Designing a nanobody against MinC

The target is the septum site-determining protein MinC from Bacillota, possibly a single domain of it: MVLDRRPPQWSVTPSVSQQNSEERGSVEDSTLLVKRTIRSGQRLHYDGNVVVMGDVNPGAEIVCTGDILVLGSLRGVAHAGAEGKTDAIVFAFRLEPTQLRIAHLISRAPDEKLPQPEGPEVARVVGDRIQLSVYNH

The starting nanobody is: QVQLVESGGGLVQAGGSLRLSCAASGITSSIYTYGWYRQAPGKERELVAGISVKKGYTYYADSVKGRFTISRDNAKNTVYLQMNSLKPEDTAVYYCAALAFRGGIKEYWGQGTQVTVSS

This is the structural model for those sequences.
Amino acid sequence: MVLDRRPPQWSVTPSVSQQNSEERGSVEDSTLLVKRTIRSGQRLHYDGNVVVMGDVNPGAEIVCTGDILVLGSLRGVAHAGAEGKTDAIVFAFRLEPTQLRIAHLISRAPDEKLPQPEGPEVARVVGDRIQLSVYNH
Amino acid sequence: QVQLVESGGGLVQAGGSLRLSCAASGITSSIYTYGWYRQAPGKERELVAGISVKKGYTYYADSVKGRFTISRDNAKNTVYLQMNSLKPEDTAVYYCAALAFRGGIKEYWGQGTQVTVSS
């Protein structure tokens, strides 16, 4: 088991570049850091990744072109990879969304009634479905 | 406030082609993605192809890759699905869908168009 406080797929600190030749040819996605809870009725649309240090309440909505990371409870609506990025993810310490979309996958008819959240979870596209998995670091 | 109207469905022999059209009208400037879905009798609706508005990125289900092509005419707010090498398994009602961001995420669906592929 790898205990890593900064999982490899999180590019939340792109401002720190390595001083070597591997840096050339890449443009890192922009990331919006929201240092508050997103409340009912608030709606966010961002071209890039979104990190929320707080909760996303029922009635709140996030749409972005990259990944969505909620360092809290995600209970609202989230659409990651909204321009078709199928490898986009949605992460939350408690992943209990009202509705979840990744890329062009729009709906999951069976609302995932997780019997009990056991910790942080990640949603990804697997095949042609959105799949939730427990995140352990 | 957004209406989607599909056309171009019909009966075709296996191996044939059809081109579906989806005309969007109303307040279309907030649409950020379109998709074609299909539903065969007794089966769940499935995403067939998608296209983003700004960057034009496309998505295809594995069952149609290489045979179907989604495209969009920017000027006409129209999305197309070119379906080639049709198989009986492609028989379904095909629906156009759009997502818009306007005071939140709004989901719009057409009425559907029947595609029937005979062997």

All structures and binding changes here are computed predictions, not experimental observations.

1. We begin with Y34→G in CDR1, and predicted binding stays about level with that of the starting nanobody. The tyrosine only grazes the target's H104, and so does the glycine, which suggests that the ring adds little to the interface. The starting sequence remains the template, meaning the best design so far, from which each candidate is made.

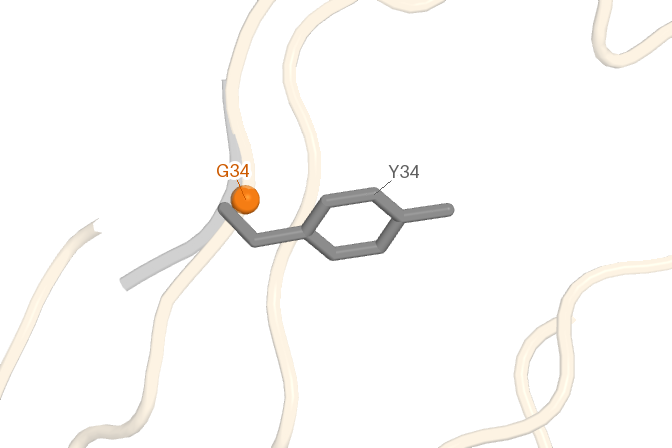
Y34→G is shown with the old side chain in gray and the new residue in orange; target residues are blue in close-ups, but none is near enough to appear here. Dashes in these pictures mark polar contacts in a single prediction; the text goes by what most predictions agree on, which may be fewer bonds.

2. The candidate Y34→N/G50→L alters CDR1 and CDR2 together and is predicted to bind far more weakly. Both original residues sit at the edge of the target's H104, but the mutant cannot be placed reliably on MinC. Leucine may need room that glycine does not, although this pair alone cannot tell us which mutation is responsible. We keep neither.

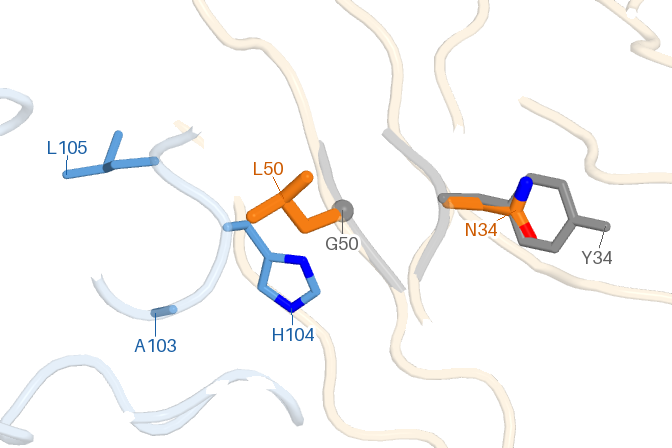
Y34→N/G50→L is overlaid on the template's pose, beside target residues A103, H104 and L105.

3. With K54→R/I105→L, in CDR2 and CDR3, predicted affinity increases. Arginine lies against the target's E83 as lysine did, keeping a positive charge near that acid. Leucine, like isoleucine, rests on the target's V63 and hydrogen-bonds through its backbone to E61. The nanobody shifts on the target, so the new shapes may fit better, but the unchanged contacts neither explain the gain nor single out one mutation. Both enter the template.

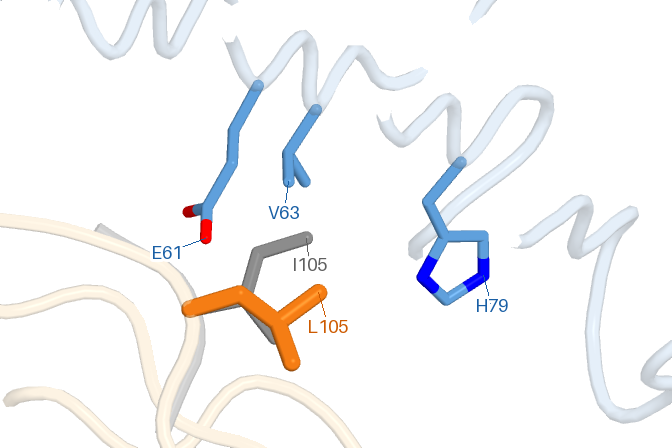
I105→L is shown near target residues E61, V63 and H79, with the earlier binder overlaid on the candidate's pose.

4. Next comes T33→Q in CDR1, and computed binding goes up. Threonine hydrogen-bonds to the target's H104. Glutamine instead lies against that histidine and hydrogen-bonds to the target's backbone at A82 and A103. Its extra length probably lets the amide reach main-chain groups that threonine cannot. Q33 is carried forward.

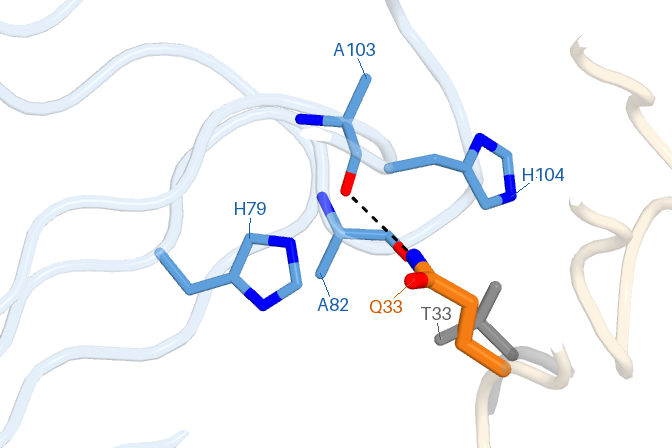
T33→Q is shown with target residues H79, A82, A103 and H104.

5. In CDR3, L99→T is expected to give a weaker binder. Leucine leans on the target's R101, whereas the shorter, more polar threonine hardly reaches it. The binder's L105 and E107 pick up contact with that arginine, apparently without making up the difference. Arginine has a hydrocarbon stem that can suit a nonpolar neighbor, so either the lost reach or the added hydroxyl could be the cost. L99 stays.

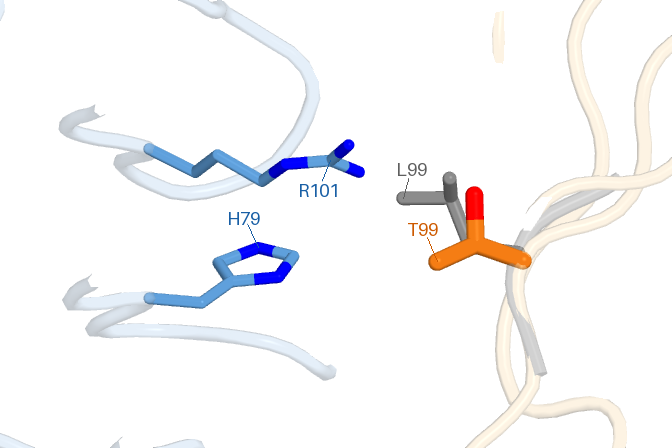
L99→T is shown beside H79 and R101 of the target.

6. Turning to CDR2, we try S52→Q, and predicted affinity decreases sharply. Serine nestles against the target's E83 and hydrogen-bonds to its backbone. With glutamine, no dependable arrangement of the complex emerges, so we have no new contacts to read. A plausible inference is that a site so close to the target's main chain has no room for a long side chain. The template is unchanged.

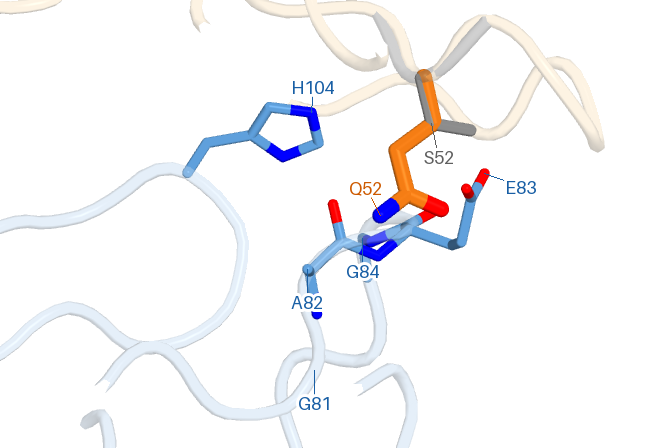
S52→Q is superimposed on the template's pose, among target residues G81, A82, E83, G84 and H104.

7. At the same position, S52→N is predicted to bind more weakly. Asparagine preserves serine's interactions with the target's E83 and adds a hydrogen bond to H104, while the backbone of the binder's I51 loses its own bond to that histidine. This exchange does not clearly explain the result. Size offers a possible reading: serine fares best, asparagine worse and the longer glutamine much worse. We retain serine.

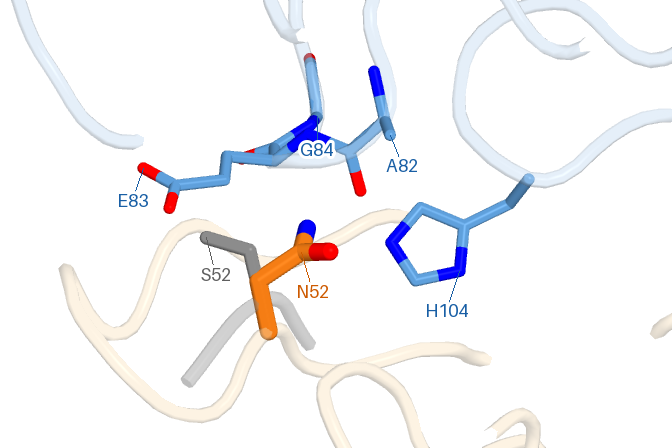
S52→N is shown with target residues A82, E83, G84 and H104.

8. Back in CDR1, Y34→M leaves computed binding essentially unchanged. Tyrosine's glancing contact with the target's H104 disappears, and methionine finds no lasting partner. The backbone bond from the binder's I51 to that histidine goes too, so its loss is unlikely to explain the previous result by itself. Position 34 appears tolerant, but with nothing gained, the template keeps tyrosine.

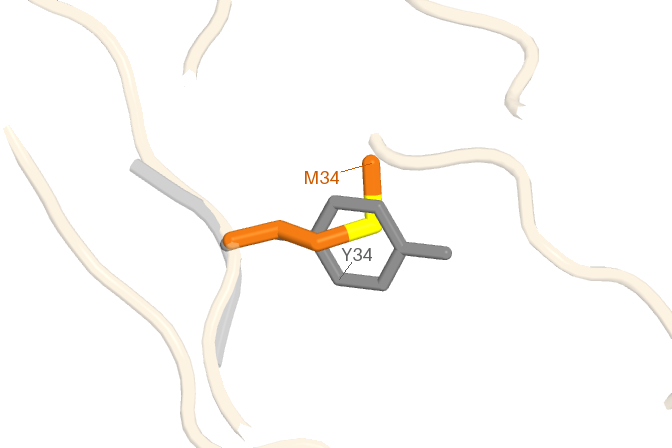
Y34→M is shown with no target residue close enough to draw.

9. For Y32→D, also in CDR1, predicted binding is much weaker. The tyrosine lies across the target's V63, H79 and A82 and hydrogen-bonds to H79. The aspartate candidate has no trustworthy bound position. A short, charged side chain is probably a poor substitute for a ring on this largely nonpolar patch, where it would have to shed water for little return. Y32 remains.

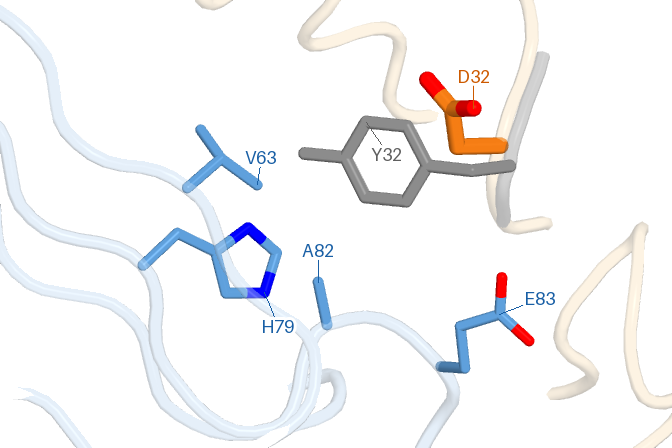
Y32→D is shown near target residues V63, H79, A82 and E83.

10. Now we combine CDR2 and CDR3 mutations in Y59→E/F101→L, and computed binding goes down steeply. The tyrosine contacts the target's H104 and L105 and hydrogen-bonds to D128; glutamate instead touches T86 and H104, bonding to the histidine's side chain and backbone. The phenylalanine spans the target's R43, L44, H45 and V63, while leucine reaches only H45 and V63. The binder shifts, and its E107 gains a salt bridge to the target's R108. New polar contacts seem not to repay the lost aromatic packing, though we cannot divide the cost between the mutations. Both are dropped.

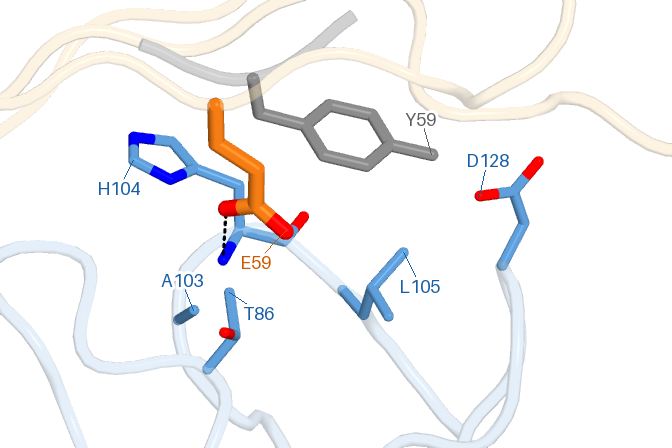
Y59→E is shown with target residues T86, A103, H104, L105 and D128.

11. The candidate R54→L/F101→V, in the same two loops, is expected to be a far weaker binder. In the current template, R54 forms salt bridges with the target's D47 and E83, and F101 covers the patch around the target's H45. The mutant's placement is too uncertain to interpret. Leucine cannot pair with acids, and valine offers much less surface than phenylalanine, so either or both could be responsible. Neither is kept.

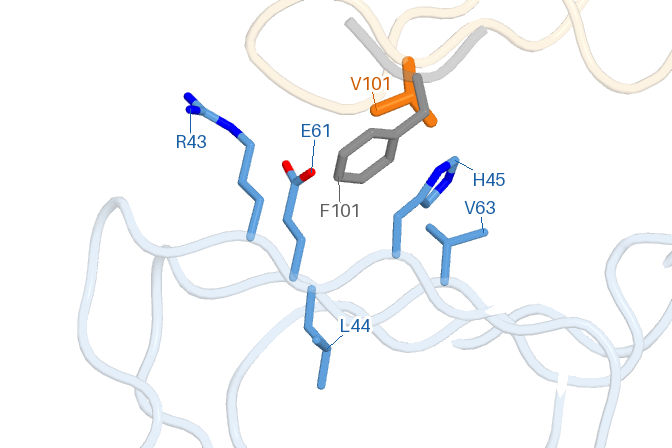
F101→V is shown near target residues R43, L44, H45, E61 and V63.

12. With Y57→R in CDR2, the nanobody is predicted to bind more tightly. Tyrosine rests against the target's G84. Arginine keeps that contact, forms a salt bridge with the target's E28 and hydrogen-bonds through its backbone to H104. Elsewhere, the binder's E107 gains a salt bridge to the target's R108, and the binder's I51 gives up its backbone bond. A long, positive side chain plausibly suits this acidic neighborhood, though the gain may be spread over these changes. R57 joins the template.

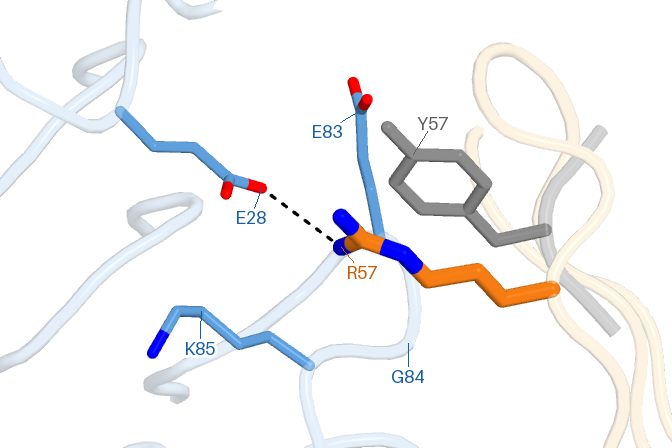
Y57→R is shown with target residues E28, E83, G84 and K85.

13. Returning to CDR1 with Q33→R, we find that predicted affinity decreases greatly. Glutamine bonds to the target's backbone at A82 and A103; arginine bonds to it at G81 and A82, and also to H104. The binder moves, losing the bond from its R57 backbone to the target's H104 and the contact between its Y59 and the target's L105. Its D62 no longer sits by the like-charged target residue D128, but any relief seems insufficient. Arginine may be too long to fit without disturbing its neighbors, so glutamine stays.

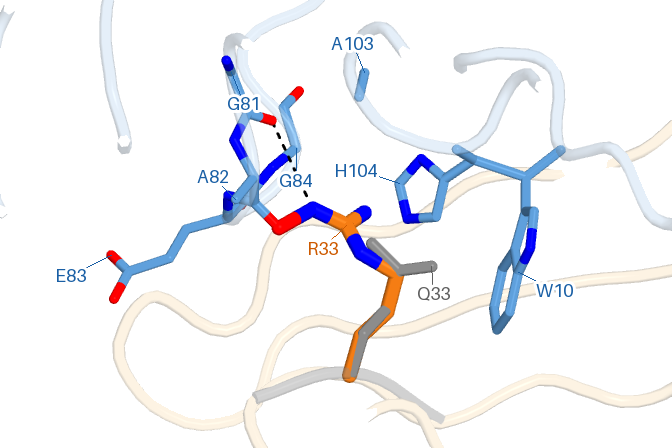
Q33→R is shown near target residues including G81, A82, A103 and H104, with the earlier binder overlaid on the candidate's pose.

14. The CDR3 mutation L99→V makes little difference to predicted binding. Like threonine earlier, valine mostly loses touch with the target's R101, while the binder's L105 gains contact there. Since valine and threonine are similar in size, polarity looks the likelier reason for threonine's penalty, although the templates differ. The salt bridge from the binder's R57 to the target's E28 also disappears, a caution against crediting it with the whole benefit of that arginine. We stay with leucine.

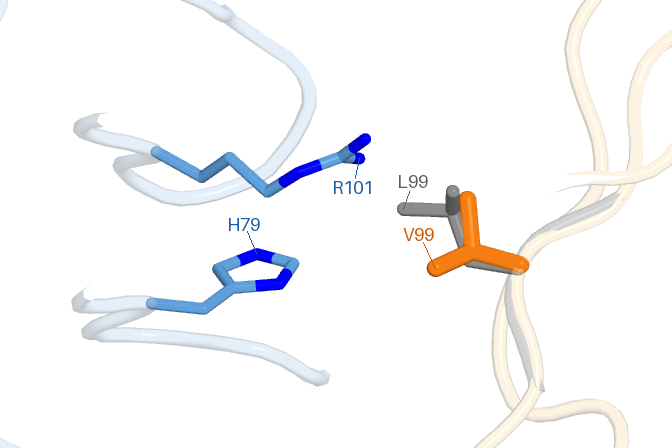
L99→V is shown beside target residues H79 and R101.

15. When we make Y32→S in CDR1, computed binding goes down a long way. Serine holds no stable contact where tyrosine covered the target's V63, H79 and A82. The binder's F101 also comes away from the target's R43 and L44, while its Q33 gains a hydrogen bond to the target's H104. Together with the aspartate result, this suggests that the ring matters and a hydroxyl alone cannot replace it. The template keeps tyrosine.

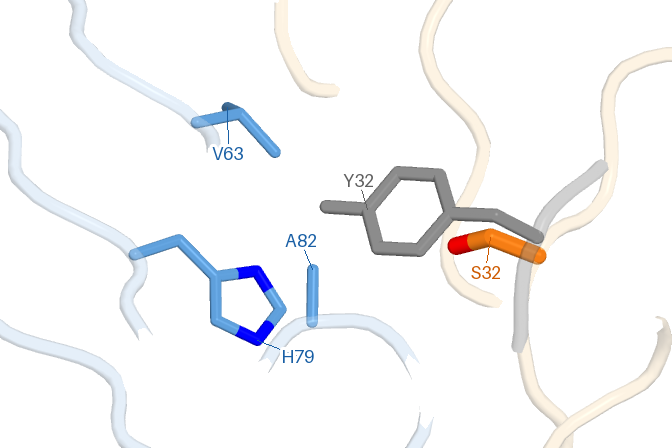
Y32→S is shown with V63, H79 and A82 of the target.

16. Taken alone, G50→L in CDR2 is predicted to bind much more weakly. Glycine just brushes the target's H104, and with leucine the complex has no convincing arrangement. This mutation could therefore account for the result of candidate 2 without any help from position 34. Glycine may be valuable for the space it leaves, or for the backbone shape it allows, and we keep it.

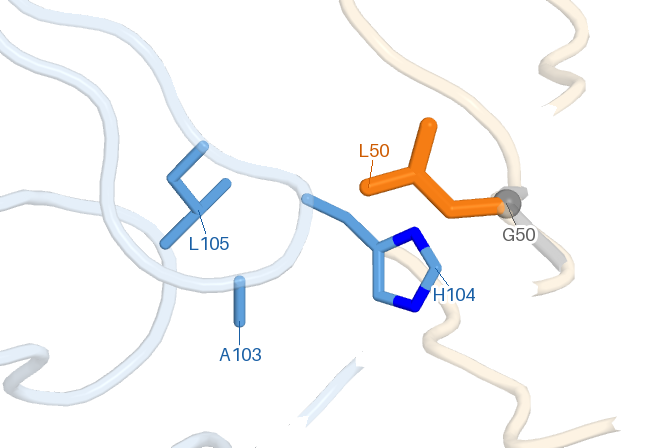
G50→L is overlaid on the template's pose, near target residues A103, H104 and L105.

17. For R57→Q/F101→S, in CDR2 and CDR3, predicted binding is far weaker. Glutamine preserves arginine's contacts with the target's G84 and H104 but loses the salt bridge to E28. Serine merely skims the target's H45, where phenylalanine covered R43, L44, H45 and V63. The binder's Q33 gains a bond to the target's H104, and its D62 no longer crowds the target's D128, without rescuing the candidate. The lost ring is a reasonable suspect, but F101 is never mutated alone. Neither mutation is adopted.

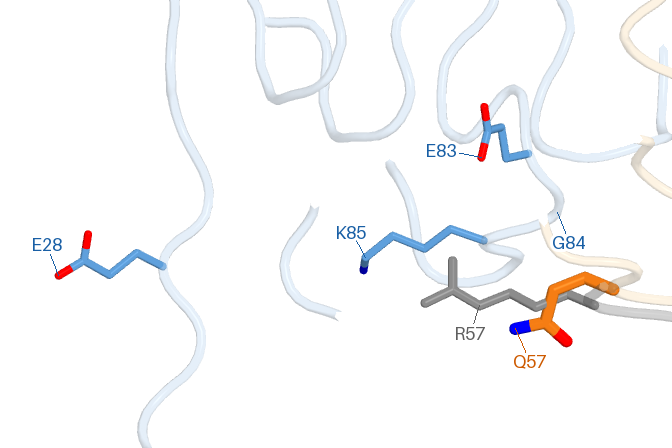
R57→Q is shown with target residues E28, E83, G84 and K85.

The best design overall is candidate 12, which carries T33→Q/K54→R/Y57→R/I105→L. Its interface is modelled with confidence, and it is predicted to bind far more tightly than the starting nanobody.

Its sequence is: QVQLVESGGGLVQAGGSLRLSCAASGITSSIYQYGWYRQAPGKERELVAGISVRKGRTYYADSVKGRFTISRDNAKNTVYLQMNSLKPEDTAVYYCAALAFRGGLKEYWGQGTQVTVSS

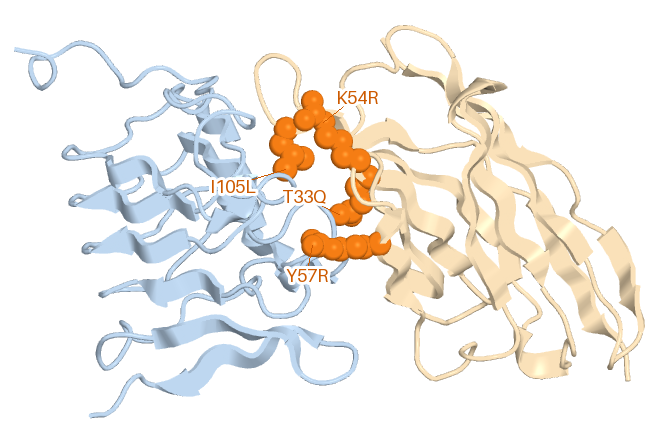
The whole final complex is shown with the target in pale blue, the binder in pale orange and the side chains that differ from the start as orange spheres.

So what does MinC want from a binder? The predictions favor aromatic cover for the surface around its V63. The clearest case is the binder's Y32, against the target's H79 and A82. The binder's F101 nearby, and its Y59 on the target's H104 and L105, also appear important, although that evidence comes only from paired mutations. In CDR3, the favored design has leucine at 105 and a nonpolar residue at 99, where valine does about as well as leucine.

Around the target's A82, E83 and H104, the predictions favor side chains of the right length: glutamine at binder position 33 and serine at 52 to meet the target's backbone, with glycine at 50. Complementary charges surround these contacts, with the binder's R54 and R57 near the target's E83 and E28, and its E107, never mutated, paired with the target's R101 and R108. Binder position 34 tolerates glycine or methionine.

The predictions argue against small polar or acidic residues at binder position 32, arginine at 33, added bulk at 50 or 52, and threonine at 99. They also warn against trading a good fit for extra hydrogen bonds, since several candidates gain such bonds and are still expected to bind more weakly.